# Designing a minibinder for a PqqD family chaperone

The target is an HPr-rel-A system PqqD family peptide chaperone from Aliidongia: MGEKPLLRLESPDRFSWRHWDGEFVFFDELSGETRLLHGWAGAVFELIAERQPIDMERLTNELAAAANLPLDDDLRMAVREAVDTLKSFVLIGDAAE

The starting binder has 71 residues: MREIVRRVLAVLRSRGFEVREEGVSVSPRTIVFDISEGSKEAQFAVRERIAEVARGYPEVNVIQLRLVPRQ

The site centres on the target's strands, flanked by loops and helices. The binder's second helix lies across them, while its third strand pairs with the backbone of target Thr34 and Leu36. All structures and binding outcomes here are computed, not measured.

Each candidate edits the running best. Residues belong to the binder unless marked as the target's.

## 1. Positions 48 and 65

Should lysine in place of Glu48, with asparagine in place of Leu65, be considered a gain-of-binding variant?

Result: Yes, it gains predicted binding and becomes the running best. On the second helix, Lys48 rests against target Trp20, which glutamate only grazed, and Arg55 gains a salt bridge to target Asp21. Asn65 keeps the strand's backbone bond to target Thr34. Neither edit can claim sole credit.

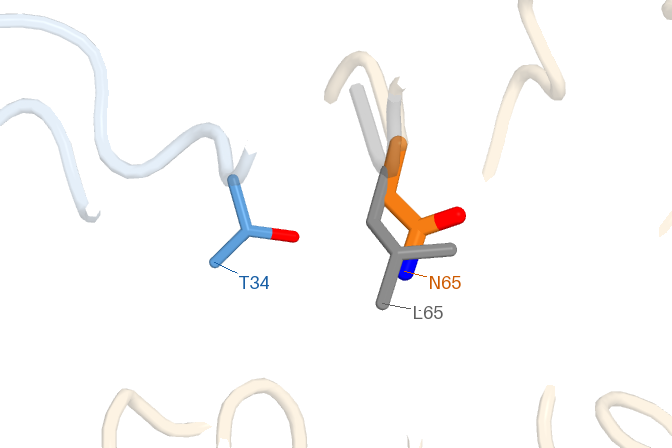
Asparagine (orange) in place of Leu65 (gray), beside target Thr34 (blue). Throughout, dashed lines are the polar contacts of just the one model drawn; the discussion ignores those that don't recur across predictions.

## 2. Position 60

With glutamate in place of Val60, does the binder become less sticky?

Result: Yes, much less sticky in prediction. This loop valine only brushes target His38 and Gly39, yet the variant has no reliable pose. The charge may disturb the binder's own packing.

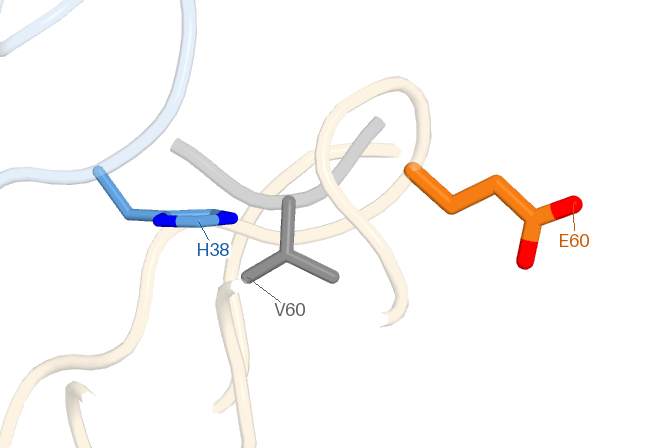
Glutamate in place of Val60, overlaid on the earlier pose near target His38.

## 3. Positions 7 and 65

Is complex formation favoured or disfavoured by glutamate in place of Arg7 and leucine in place of Asn65?

Result: Disfavoured, as modelled. Position 7, on the first helix, makes no lasting target contact either way, and Leu65 keeps the backbone bond to target Thr34. The contacts leave the loss unexplained.

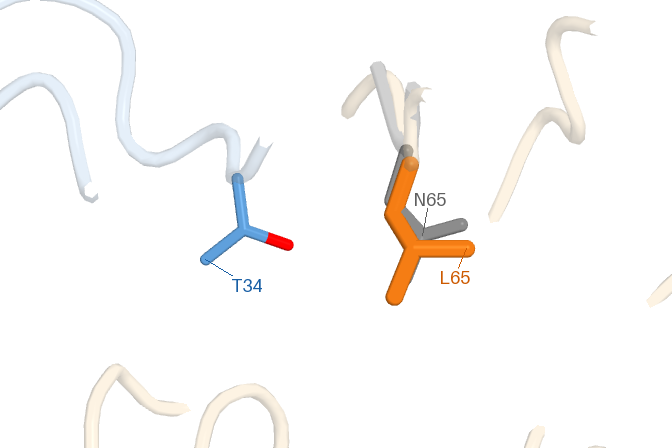
Leucine in place of Asn65, beside target Thr34.

## 4. Positions 54 and 66

What is the verdict on asparagine in place of Ala54 and tyrosine in place of Arg66: tighter, looser or the same?

Result: Far looser by prediction, with no dependable pose. Ala54, on the second helix, sits against target His38 and bonds to it through its backbone; Arg66, on the third strand, leans on target Glu33. Crowding is possible, but either edit could be responsible.

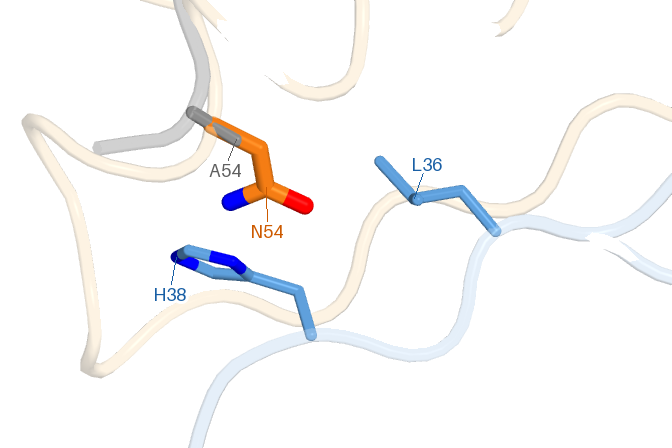
Asparagine in place of Ala54, overlaid on the earlier pose near target Leu36 and His38.

## 5. Positions 29 and 51

Does methionine in place of both Arg29 and Ala51 give a gain of binding?

Result: No, predicted binding falls sharply, and the pose is uncertain. Methionine cannot replace loop residue Arg29's salt bridge to target Glu81, and it may overfill the space where helical Ala51 meets target Trp20 and Leu36.

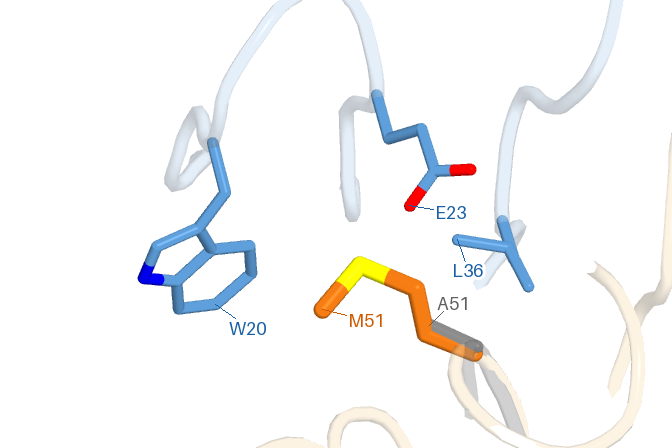
Methionine in place of Ala51, with target Trp20, Glu23 and Leu36.

## 6. Positions 61 and 62

With leucine in place of Asn61 and isoleucine in place of Val62, is the binder less sticky?

Result: Yes, it is predicted to be less sticky. At the start of the third strand, Ile62 reaches target Leu37 and Thr85 as well as Phe89. But loop residue Leu61 trades hydrogen bonds to the backbone of target Trp40 and Ala41 for packing alone, perhaps a poor exchange.

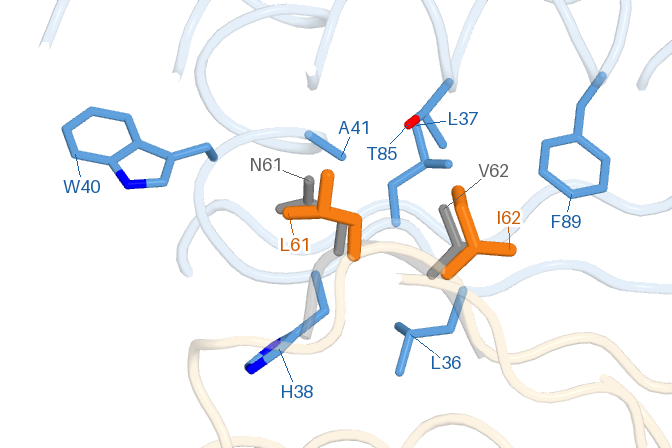
Leucine in place of Asn61 and isoleucine in place of Val62, near target His38, Trp40, Ala41 and Phe89.

## 7. Positions 33 and 47

Do tyrosine in place of Phe33 and glutamine in place of Arg47 favour or disfavour the complex?

Result: They strongly favour it in the model, giving a new running best. Position 33, on the second strand, has no steady target contact before or after. Helical Arg47 lay against target Val25, Thr34 and Leu36; Gln47 keeps Val25 and hydrogen-bonds to Thr34, as Asn65's side chain now does too. A shorter, neutral side chain may fit better here, though the edits are not separated.

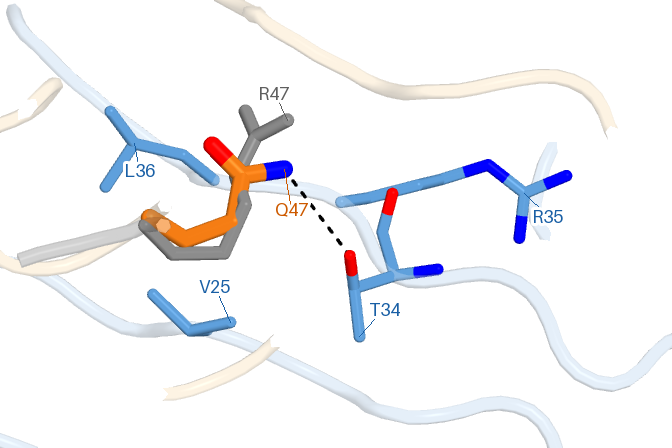
Glutamine in place of Arg47, with target Val25, Thr34, Arg35 and Leu36.

## 8. Position 43

Is binding tighter, looser or the same with alanine in place of Gln43?

Result: Looser, by prediction. From the second helix, glutamine hydrogen-bonds to the backbone of target Gly32 and Thr34 and to the threonine's side chain. Alanine can make none of these bonds, which probably explains the loss.

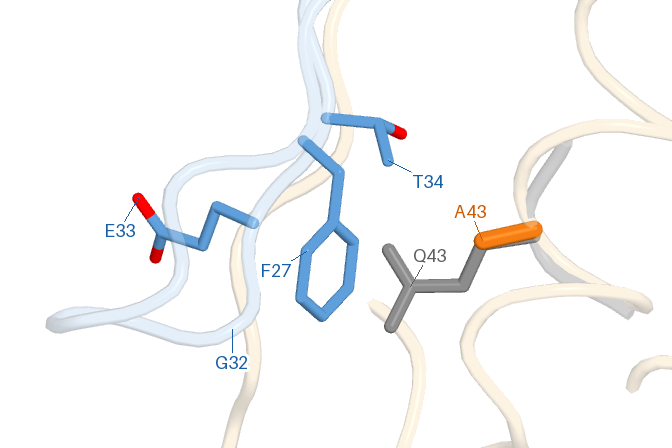
Alanine in place of Gln43, near target Gly32 and Thr34.

## 9. Positions 40 and 50

Should tyrosine in place of Lys40, with asparagine in place of Ile50, count as a gain of binding?

Result: No, the predicted loss is large, and no trustworthy pose emerges. Lys40 bonds to target Ser16, lies on Phe27 and pairs with Glu29, a salt bridge tyrosine cannot form. Ile50 hardly reaches target Leu36 but may support its own helix.

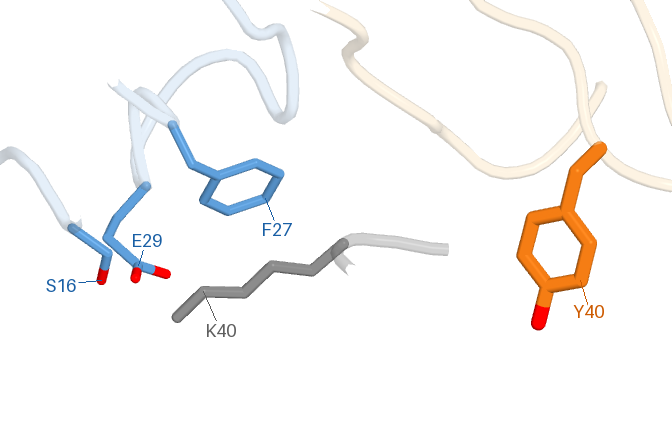
Tyrosine in place of Lys40, overlaid on the earlier pose near target Ser16, Phe27 and Glu29.

## 10. Position 65

With leucine in place of Asn65 as the only edit, does the binder become less sticky?

Result: No, it is predicted to be stickier and becomes the running best. Leucine gives up asparagine's side-chain bonds to target Thr34 but keeps the backbone pairing, while Gln64 and Arg66 regain contact with target Glu33. The strand may simply sit better. Candidate 3's loss may therefore reflect its edit at position 7 or its different background.

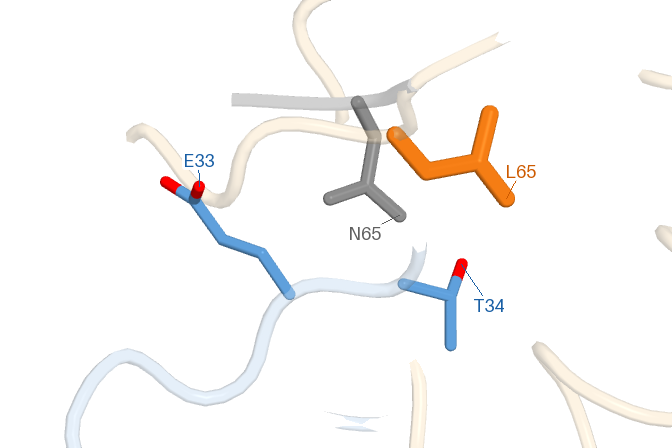
Leucine in place of Asn65, with target Glu33 and Thr34.

## 11. Positions 43 and 48

Is the complex favoured or disfavoured by arginine in place of Gln43 and valine in place of Lys48?

Result: Disfavoured in prediction. Val48 still meets target Trp20, but Arg43 keeps only the hydrogen bond to target Gly32, losing those to Thr34. Glu41's salt bridge to target Arg18 also goes. This fits a preference for glutamine at 43, though valine may contribute.

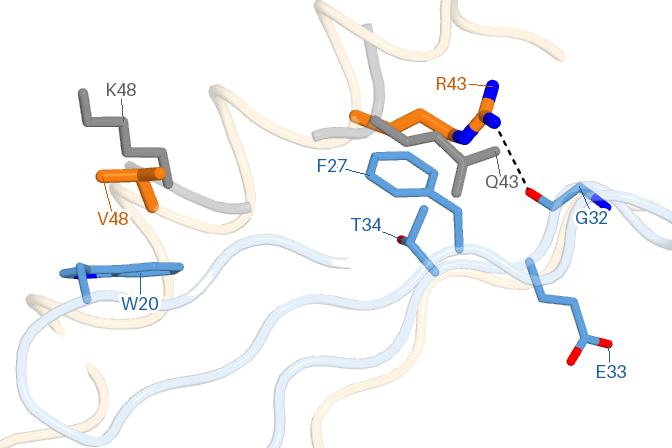
Arginine in place of Gln43 and valine in place of Lys48, near target Trp20, Gly32 and Thr34.

## 12. Position 44

What is the verdict on tyrosine in place of Phe44: tighter, looser or the same?

Result: About the same predicted binding, so phenylalanine stays. This helix residue covers target Ser16 to Arg18, Val25 to Phe27, and Thr34. Tyrosine packs less widely but hydrogen-bonds to target Ser16 and Trp17, apparently an even trade.

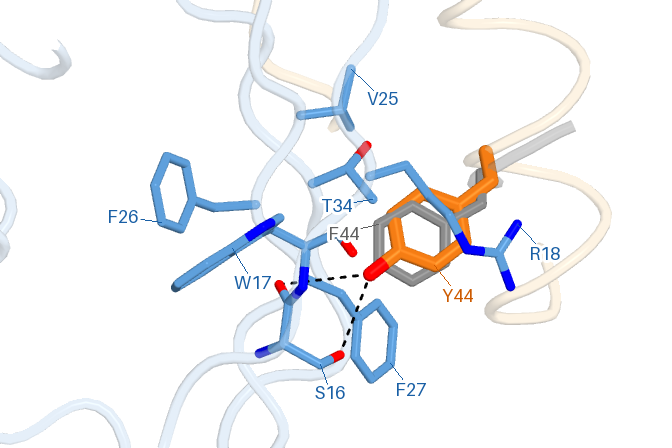
Tyrosine in place of Phe44, near target Ser16, Trp17, Arg18, Val25 and Phe27.

## 13. Position 61

Is leucine in place of Asn61, on its own, a gain-of-binding variant?

Result: No, it loses predicted binding. The backbone bond to target His38 survives, but the bond to target Trp40's backbone gives way to packing. Echoing candidate 6, this suggests the spot prefers a polar partner.

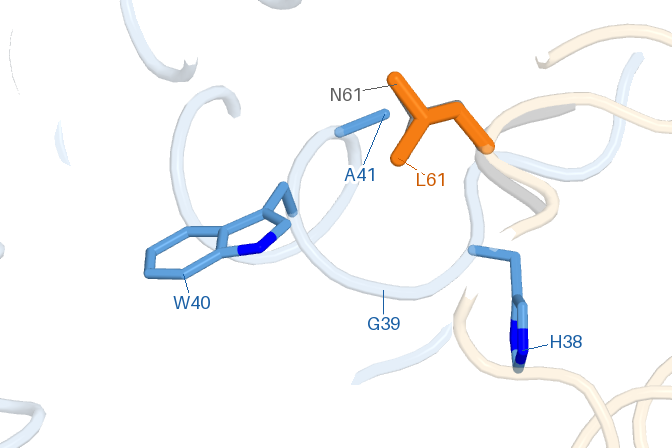
Leucine in place of Asn61, with target His38, Gly39, Trp40 and Ala41.

## 14. Positions 44 and 63

With tryptophan in place of both Phe44 and Ile63, is the binder less sticky?

Result: Yes, far less, as computed. Trp44 retains most of phenylalanine's contacts, and strand residue Trp63 still pairs with and rests on target Leu36. However, Glu41 loses its salt bridge to target Arg18, and Tyr57 its bond to target His38. The added bulk may displace these neighbours.

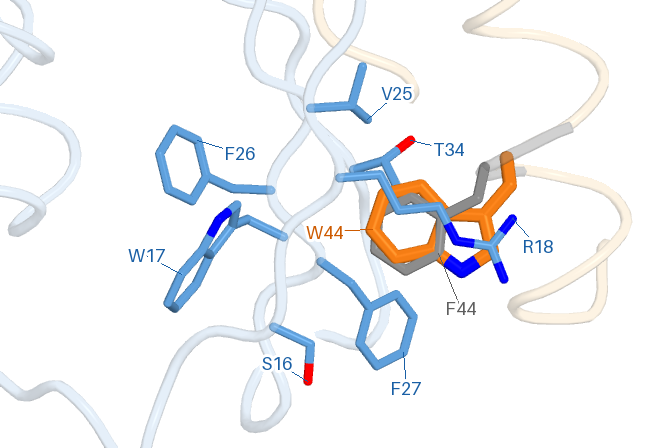
Tryptophan in place of Phe44, near target Trp17, Arg18, Val25 and Phe27.

## 15. Positions 54 and 63

Do glutamine in place of Ala54 and tryptophan in place of Ile63 favour or disfavour the complex?

Result: They strongly disfavour it in the model. Trp63 holds target Leu36, but Gln54 loses alanine's bond and snug fit to target His38. Tyr57 and Asn61 also shed contacts nearby. This corner seems short of room, although neither edit is tested alone.

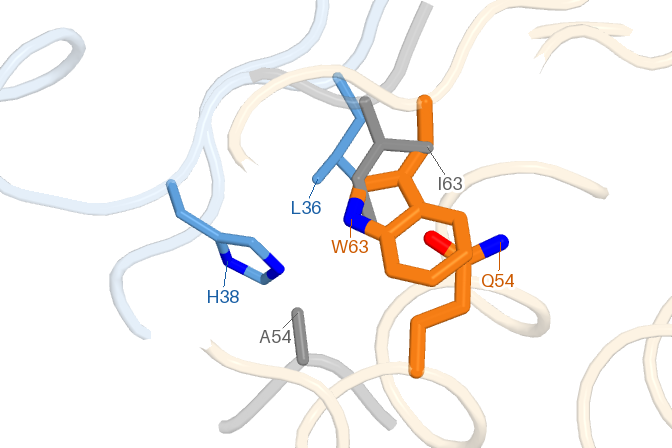
Glutamine in place of Ala54 and tryptophan in place of Ile63, with target Leu36 and His38.

## 16. Positions 44 and 60

Is binding tighter, looser or the same with aspartate in place of Phe44 and leucine in place of Val60?

Result: Much looser, by prediction. Leu60, like valine, only skims target His38 and Gly39. Asp44 abandons the broad patch under the ring, scarcely reaching target Arg18, and the salt bridges of Lys40 and Glu41 vanish. Losing the ring is the likelier cause.

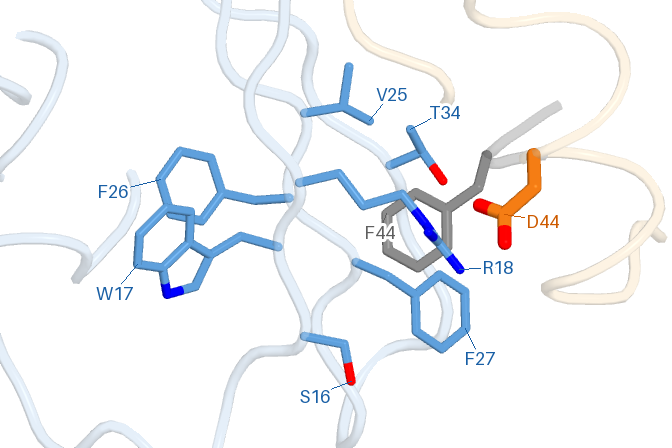
Aspartate in place of Phe44, near target Trp17, Arg18, Val25 and Phe27.

## 17. Position 66

Should tyrosine in place of Arg66 be considered a gain-of-binding variant?

Result: No, predicted binding drops. Both side chains lie against target Glu33, so the contacts do not explain it; arginine's positive charge may suit that acidic neighbour.

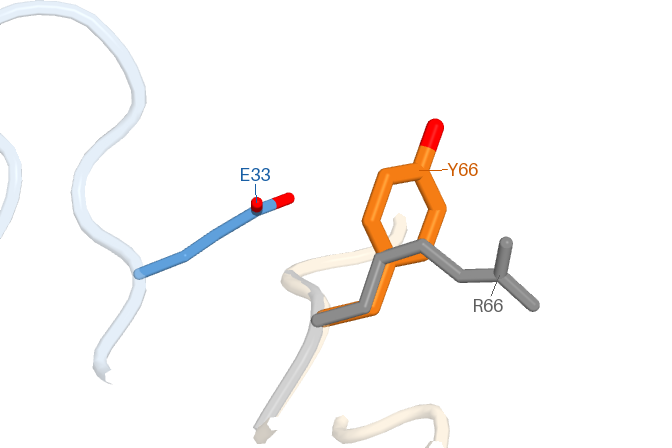
Tyrosine in place of Arg66, beside target Glu33.

## What the target wants

The best design overall is candidate 10: MREIVRRVLAVLRSRGFEVREEGVSVSPRTIVYDISEGSKEAQFAVQKRIAEVARGYPEVNVIQLRLVPRQ

It carries Tyr33, Gln47 and Lys48, with Leu65 restored, and is predicted to bind far better than the start, in a confidently modelled pose.

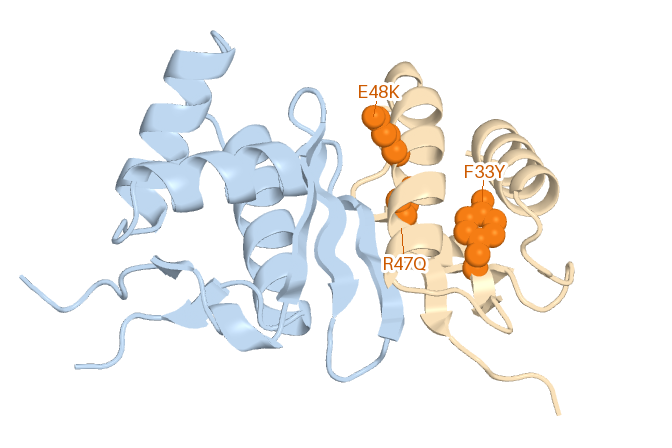
The final complex, with the target pale blue, the binder pale orange and side chains that differ from the start as orange spheres.

On the second helix, the predictions favour phenylalanine or tyrosine at 44 over target Val25 and Phe27, and glutamine at 43 bonding to target Gly32 and Thr34. Gln47 by target Thr34 and Lys48 by target Trp20 are favoured too, though each arrives with another edit. Along the third strand and its preceding loop, they favour Asn61, Leu65 and Arg66, with backbone pairing to the target intact.

They disfavour glutamate at 60 and leucine at 61. On evidence from paired edits only, they also favour keeping the salt bridges of Arg29 and Lys40, keeping alanine at 51 and 54, and avoiding aspartate at 44 and tryptophan at 63.